# Mutating a nanobody against a Bacillota cysteine hydrolase

Our target is a cysteine hydrolase from Bacillota.

Target sequence: MDQKKKELMEKLFKRLPEVKLNMKDTALLVIDMQYVDACRHHGMGAKAKEFGLEKELDYYFTRVENLVTPNIQKLLQLFRQKGGEILYARIESLTQNGRDRSLPHKMLGVGAEPNSREGEILEPLKPLEDEIVLSKTASGVFNSTNIDYILRNLGIKKLIMTGVLTNECVETACRNAADRSYEVIMVEDACAALTEELHQASIKTLDGVYARIEKTDTLTEKIKEVSE

Starting nanobody: EVQLVESGGGLVQPGGSLRLSCAASGGPISTGVLGWFRQAPGKEREFVAAIIFELGRTAYADSVKGRFTISADNSKNTAYLQMNSLKPEDTAVYYCAKPRIYGGNDWGQGTLVTVSS

Here is the predicted structure of the unmutated complex.
Amino acid sequence: MDQKKKELMEKLFKRLPEVKLNMKDTALLVIDMQYVDACRHHGMGAKAKEFGLEKELDYYFTRVENLVTPNIQKLLQLFRQKGGEILYARIESLTQNGRDRSLPHKMLGVGAEPNSREGEILEPLKPLEDEIVLSKTASGVFNSTNIDYILRNLGIKKLIMTGVLTNECVETACRNAADRSYEVIMVEDACAALTEELHQASIKTLDGVYARIEKTDTLTEKIKEVSE
Amino acid sequence: EVQLVESGGGLVQPGGSLRLSCAASGGPISTGVLGWFRQAPGKEREFVAAIIFELGRTAYADSVKGRFTISADNSKNTAYLQMNSLKPEDTAVYYCAKPRIYGGNDWGQGTLVTVSS
Repeated sequence: MDQKKKELMEKLFKRLPEVKLNMKDTALLVIDMQYVDACRHHGMGAKAKEFGLEKELDYYFTRVENLVTPNIQKLLQLFRQKGGEILYARIESLTQNGRDRSLPHKMLGVGAEPNSREGEILEPLKPLEDEIVLSKTASGVFNSTNIDYILRNLGIKKLIMTGVLTNECVETACRNAADRSYEVIMVEDACAALTEELHQASIKTLDGVYARIEKTDTLTEKIKEVSE
Repeated sequence: EVQLVESGGGLVQPGGSLRLSCAASGGPISTGVLGWFRQAPGKEREFVAAIIFELGRTAYADSVKGRFTISADNSKNTAYLQMNSLKPEDTAVYYCAKPRIYGGNDWGQGTLVTVSS
């Protein structure tokens, strides 16, 4: 297909436009970067070791440790420098026995007790005192918290999505935010799923329809240019 | 939350085969992780085999590799441990378990396997 025909085809099958950033109406959302599901030695990681499956999750934890966490640190530092809004979502029940969790989380044994280590955000990503942390008992933060109300009060119209798992809590947040008329960026190298295949599958179904897909370094350069 | 019941244990001669079943209720068998463990008299419970259903990946203890196979049948909500080439050292109470990240594991009551002449 020659270059002119390729350009025409792309125009016929329009995708969502790139998100134009304004620090006053854009928030960074960090999803489930907590000990229970993002630390090799806690929760899911500890259970994998007990069940002889530690090696089978090595891809995921290596990606979290070496790519996702450092990239979220970069984004957090930049947002704090620019006075941007930062929100955290985490799995944490309201009740000690977790009876307030969604049916899938109850059946799969997913959760974190109130005020437990498992519910804490990873130390490298620790929220500052005045940063918003929302506890949820389902995969979708828009389905199980008042985040939409909070974001409206903050004047937020654009969301930058990071965290885990790409194909579960992150994907659900992207889809629900888009349907609530937020413009969404998903930062692919600041997210992880249990496998690369699951991660890419989520990207394929989100890209251009529910979210724009960005990489951390490209996104940080765009944010720096806005402040000029 | 999930209840697990093992069955299929019994007395078998060395070199023989058995298939253990782990029937689940109160939740699906084929989500997350299912593991098989065993406890010989006077010993600690030890890992035998596990499967991560969403990844289609399995793991086995070195002592059983090549002899045991873990599987499941979603239509019966049941997992299986096929045990071939059994040895006297395989004599134990066998348990299936599903991990719970929240709280302890969901354990079955166990089924006794005796490998003896």

Every structure and outcome we discuss is a computed prediction, and none is measured.

## G35->S + P99->H

The predicted outcome of G35->S + P99->H is a large loss of binding. In our incumbent, the starting design, P99 of CDR3 rests against target K47 and F51, while G35 of CDR1 just grazes that phenylalanine. The candidate cannot be placed reliably on the target. Both mutations add bulk and polarity beside one aromatic ring, so crowding is a plausible cause.

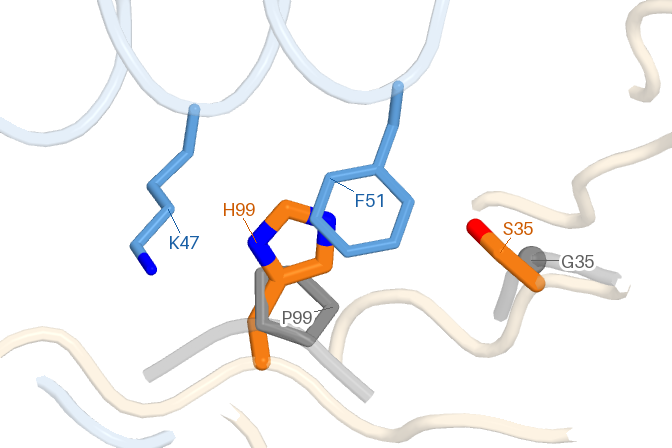
Binder G35->S + P99->H near target K47 and F51, with old side chains gray, new ones orange and target residues blue. Each close-up shows one of several predicted models, with close polar atoms joined by dashes; the text goes by what most predictions agree on, which may be fewer bonds.

## G27->S + G35->A

With G27->S + G35->A, the binder is expected to bind less avidly. Binder position 27 still only brushes target M107. The new methyl at 35 reaches target F51, but binder V33 loses that ring, and binder R57 loses its salt bridge to target E56. Perhaps even a methyl disturbs how the ring sits.

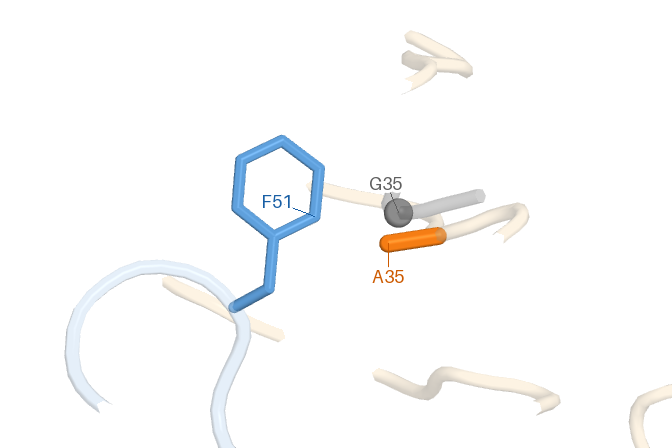
Binder G35->A beside target F51.

## T58->K + I101->N

For the T58->K + I101->N candidate, predicted affinity stays about level with the incumbent's. Binder position 58 remains at the fringe of target E56. In CDR3, asparagine gives up isoleucine's contacts with target V36 and G43, but keeps M44 and the backbone hydrogen bond to G109. That bond needs no particular side chain, which may explain the tolerance. We keep the incumbent.

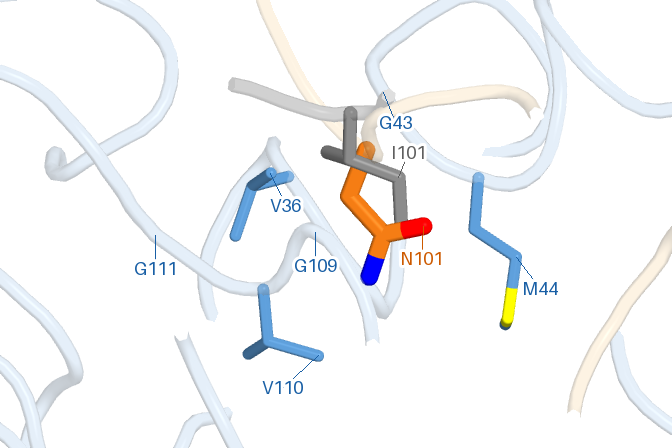
Binder I101->N with target V36, G43, M44 and G109.

## I101->L + N105->L

The I101->L + N105->L candidate is modelled as a far worse binder than the incumbent, and it has no dependable binding position. Binder N105 ordinarily hydrogen-bonds to target K47 and E50, which a leucine side chain cannot do. The other leucine changes the branching of the binder residue facing target V36, G43 and M44. Either mutation could be responsible.

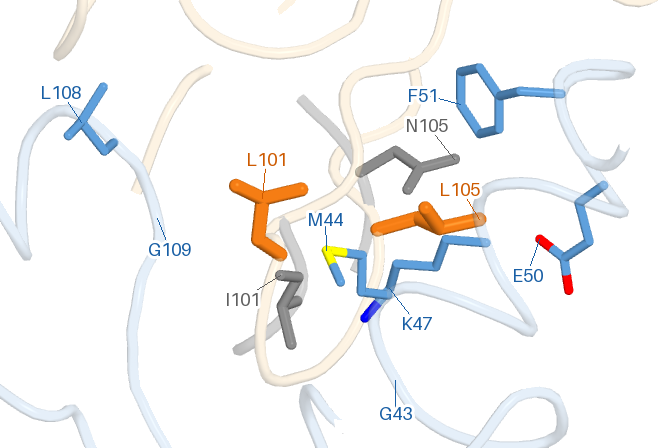
Binder I101->L + N105->L with target G43, M44, K47, E50 and F51.

## G104->N

The computed outcome of G104->N is no real change in binding. This CDR3 glycine only skims target K47, and asparagine finds no lasting partner, so the position seems to contribute little. The incumbent stays.

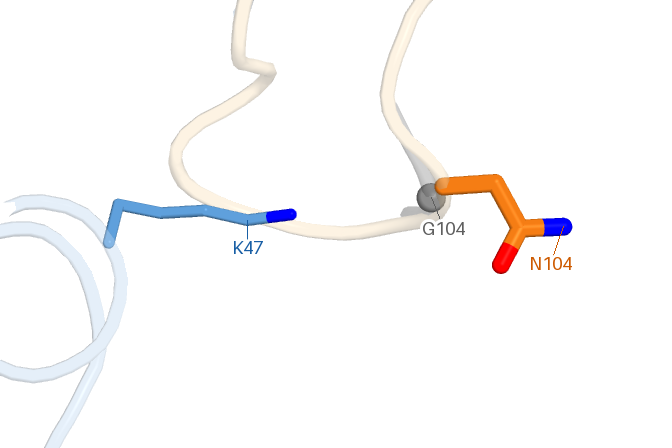
Binder G104->N near target K47.

## P99->T + R100->K

With P99->T + R100->K, we expect the binder to hold the target less avidly. Threonine keeps proline's contacts with target K47 and F51, and lysine settles against target G109, while binder R57 loses its salt bridge. A branched, polar side chain may suit the ring poorly, though the contacts offer no clear explanation.

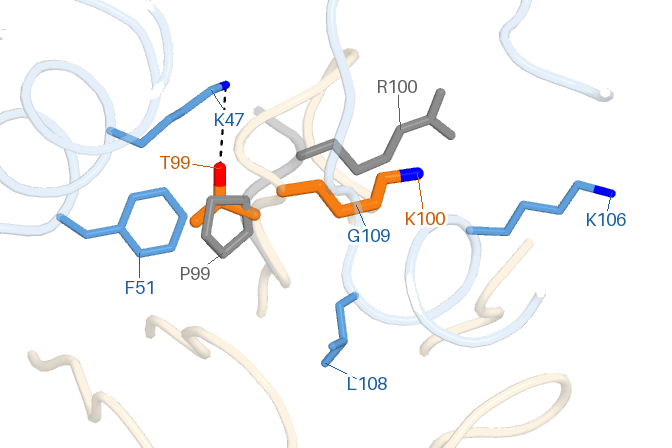
Binder P99->T + R100->K with target K47, F51 and G109.

## G27->R + G35->L

For G27->R + G35->L, predicted affinity falls steeply, and no trustworthy arrangement of the complex emerges. These CDR1 glycines lie just within reach of target M107 and F51, respectively. Serine, alanine and leucine at binder position 35 all appear in losing candidates. None is tested alone, but together they suggest that the ring needs the space glycine leaves.

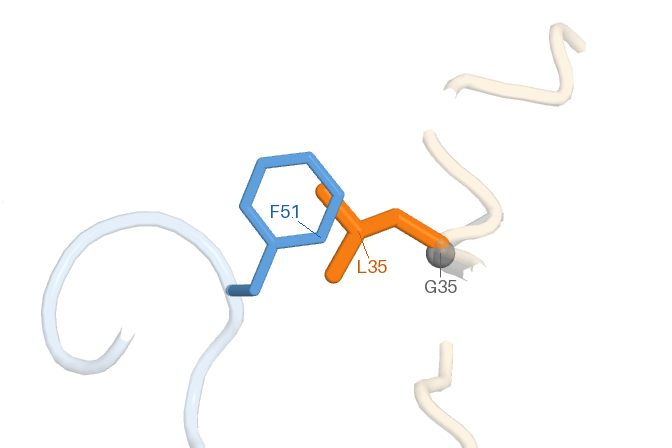
Binder G35->L beside target F51, with the candidate laid onto the incumbent's pose.

## L55->I

The L55->I candidate is a better predicted binder than the incumbent. Leucine at this CDR2 position touches target T195, and isoleucine reaches L194 as well. Nearby, binder I52 picks up target L57, and binder E54 meets target L194.

Moving the branch closer to the backbone apparently fits the loop more snugly against this hydrophobic patch. The gain comes even though binder R57 loses its salt bridge, binder I101 leaves target M44, and binder E54 approaches the like charge of target E168. This candidate becomes the incumbent.

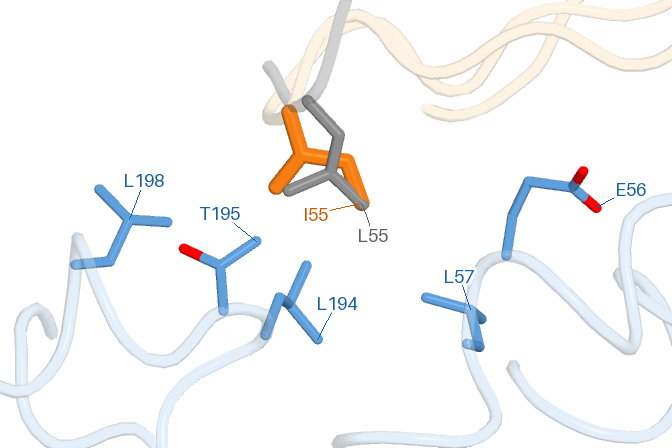
Binder L55->I with target L57, L194 and T195.

## K98->W + P99->M

The predicted outcome of K98->W + P99->M is a large loss of binding. Methionine retains target K47 and F51, while tryptophan merely trades a glancing contact with target F51 for one with M107. Over in CDR2, binder E54 and I55 both lose target L194. Extra bulk in CDR3 may be unseating the neighbouring loop.

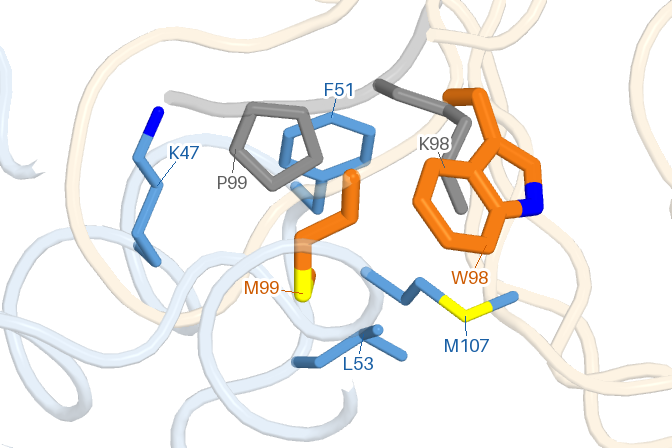
Binder K98->W + P99->M with target K47, F51 and M107.

## P99->A + R100->K

With P99->A + R100->K, the binder is predicted to bind more avidly. Alanine keeps target F51 but lets go of K47. Lysine preserves a backbone hydrogen bond to target K47 and adds contact with G109. Further along, binder I101 regains target M44 and its backbone bond to G109.

Recall that the same lysine loses when paired with threonine. That points toward alanine, whose small size may let CDR3 settle, although the earlier candidate also lacks L55->I. We carry both mutations forward.

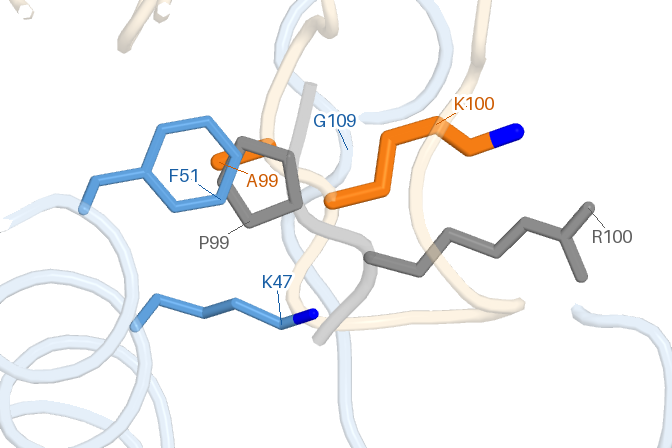
Binder P99->A + R100->K with target K47, F51 and G109.

## I55->F + Y102->R

For I55->F + Y102->R, computed affinity drops far below the incumbent's. Binder Y102 nestles among target loops, hydrogen-bonding to S93 and the backbones of T95, Q96, G98 and G109. Arginine abandons that network for target V110 and a salt bridge with E168. Phenylalanine leaves target L194 and T195 for L53 and E56, and the whole binder shifts. The new contacts seem a poor substitute for these anchors.

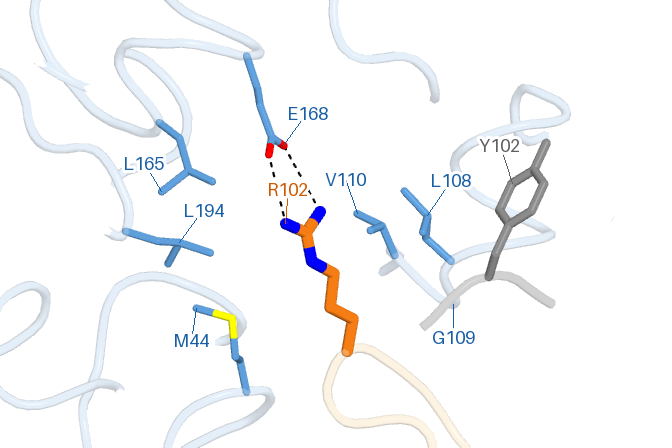
Binder Y102->R with target G109, V110 and E168, the old binder laid onto the new pose.

## L34->F + A59->V

The L34->F + A59->V candidate is modelled as a much poorer binder. Locally we see little reason: binder position 34 still hardly reaches target F51, and binder position 59 still meets target L53. However, binder I52 loses target L57 and binder I55 loses target L194, so the larger side chains may displace CDR2 indirectly.

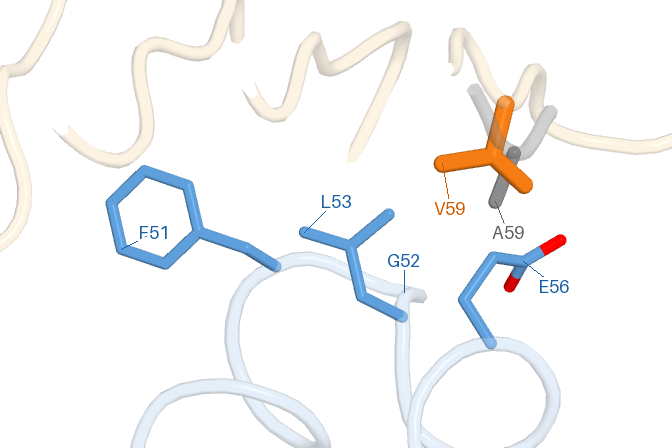
Binder A59->V with target F51, G52, L53 and E56.

## E54->Y + A59->M

The expected outcome of E54->Y + A59->M is a large loss of binding. Tyrosine removes a like-charge pairing, hydrogen-bonds to target N167 and E168, and lies against L194 and L198. Methionine keeps target L53 and adds E56. That sounds attractive, yet binder T31, I52 and I55 lose target L108, L57 and L194, respectively. Again a larger residue at binder position 59 accompanies lost CDR2 contacts, though we cannot blame it alone.

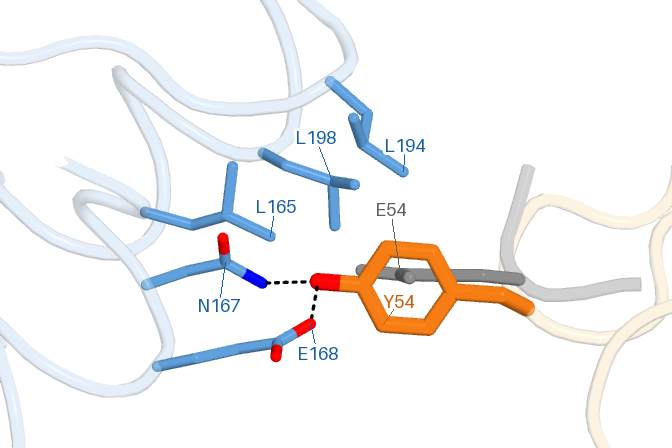
Binder E54->Y with target N167, E168, L194 and L198.

## T31->I + I101->S

With T31->I + I101->S, the binder is predicted to bind much as before. In CDR1, isoleucine keeps target L108 and adds M107. In CDR3, serine loses target M44 but retains the backbone bond to G109 and adds a side-chain bond there. The mutations may offset each other, or both may matter little. The incumbent stays.

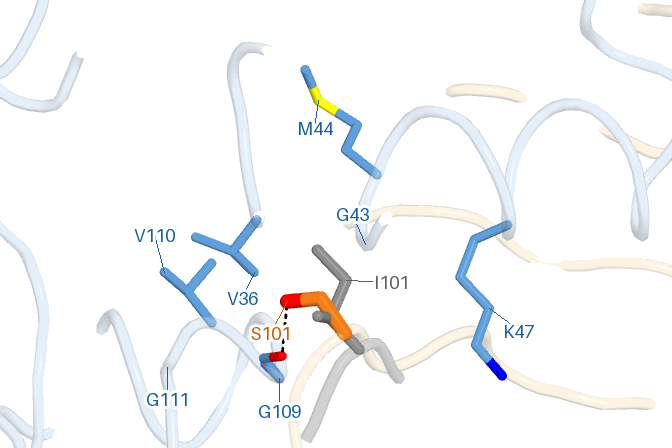
Binder I101->S with target G43, M44 and G109.

## T31->I + R57->K

For T31->I + R57->K, predicted affinity rises above the incumbent's. Isoleucine again spans target M107 and L108, a greasy pair that plausibly suits it better than threonine does, and binder A99 regains target K47. Lysine stays against target E56 without arginine's hydrogen bond to that backbone. Neither mutation is tested alone, so we cannot divide the credit. Both enter the incumbent.

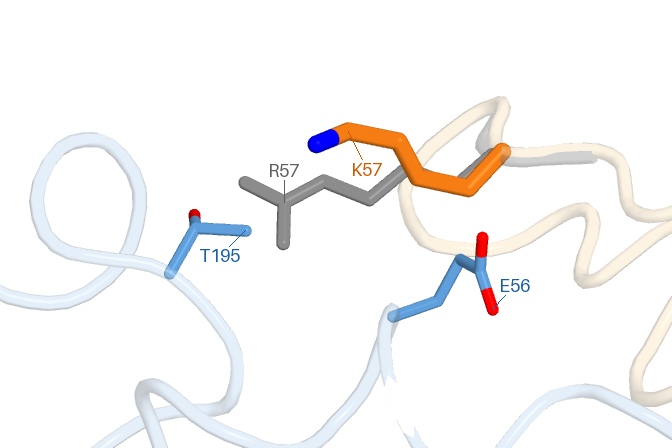
Binder R57->K with target E56 and T195.

## V33->R + A50->F

The V33->R + A50->F candidate is a far worse predicted binder, with no convincing placement on the target. Binder V33 and A50 both offer small, nonpolar surfaces to target F51 and L53. A charge and a large ring probably cannot both be accommodated in that hydrophobic space.

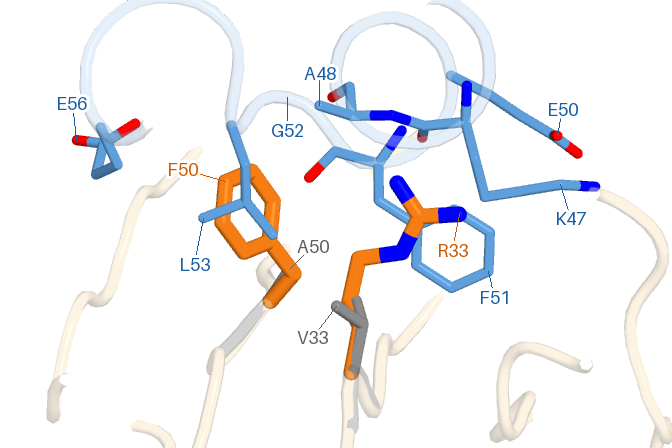
Binder V33->R + A50->F near target F51 and L53, with the candidate laid onto the incumbent's pose.

## K100->W + Y102->Q

The computed outcome of K100->W + Y102->Q is a loss of binding. Tryptophan adds target L108, but the backbone bond to target K47 disappears. Glutamine keeps the backbone bond to target G109 and hydrogen-bonds to target R101, yet loses tyrosine's bonds to target S93, T95, Q96 and G98. It may be too short and slender to fill that site.

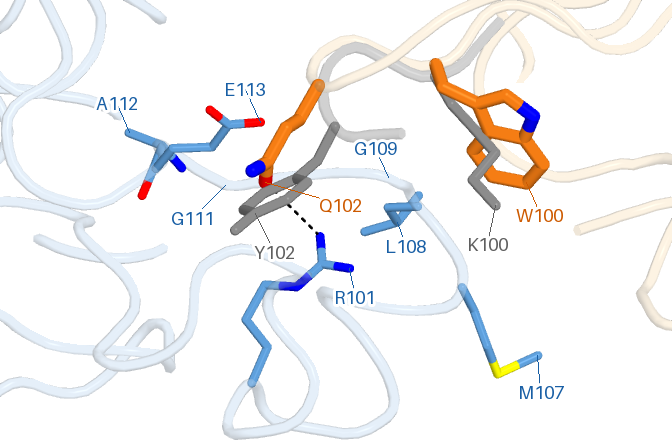
Binder K100->W + Y102->Q with target R101, L108, G109 and A112.

## T31->I + L55->I + R57->K + P99->A + R100->K

Our best design carries these five mutations. It is predicted to bind far better than the start, and its interface is modelled with confidence.

Final nanobody: EVQLVESGGGLVQPGGSLRLSCAASGGPISIGVLGWFRQAPGKEREFVAAIIFEIGKTAYADSVKGRFTISADNSKNTAYLQMNSLKPEDTAVYYCAKAKIYGGNDWGQGTLVTVSS

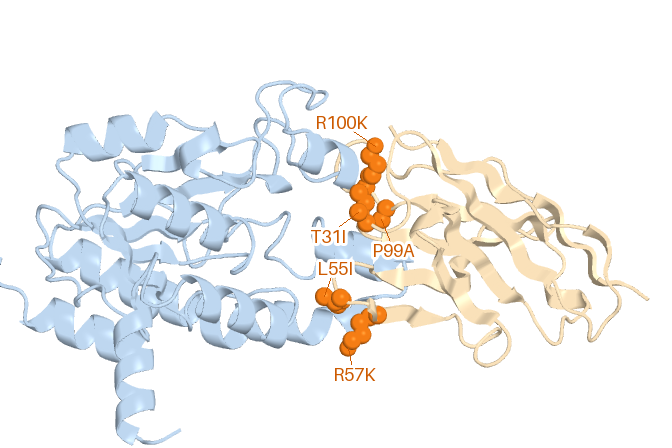
The final complex, with the target pale blue, the binder pale orange and side chains that differ from the start as orange spheres.

So what does this target want? The predictions favor a nonpolar cradle for target F51 and L53, built from binder V33, F37, F47, A50, A97 and A99, with G35 leaving room. They favor isoleucine at binder position 55 against target L194 and T195, the only gain isolated to one mutation, and possibly another at binder position 31 against target M107 and L108.

For polar contacts, they favor keeping binder Y102 in the target loops around S93, and binder N105 beside target K47 and E50. Binder position 101 tolerates asparagine or serine in the pairs tried, with its backbone bond to target G109 intact. Lysines serve at binder positions 57 and 100, and a salt bridge to target E56 appears dispensable.

The predictions discourage added bulk or charge around target F51, larger residues at binder position 59, and new contacts that come at the cost of the Y102 network or CDR2's hold on target L194.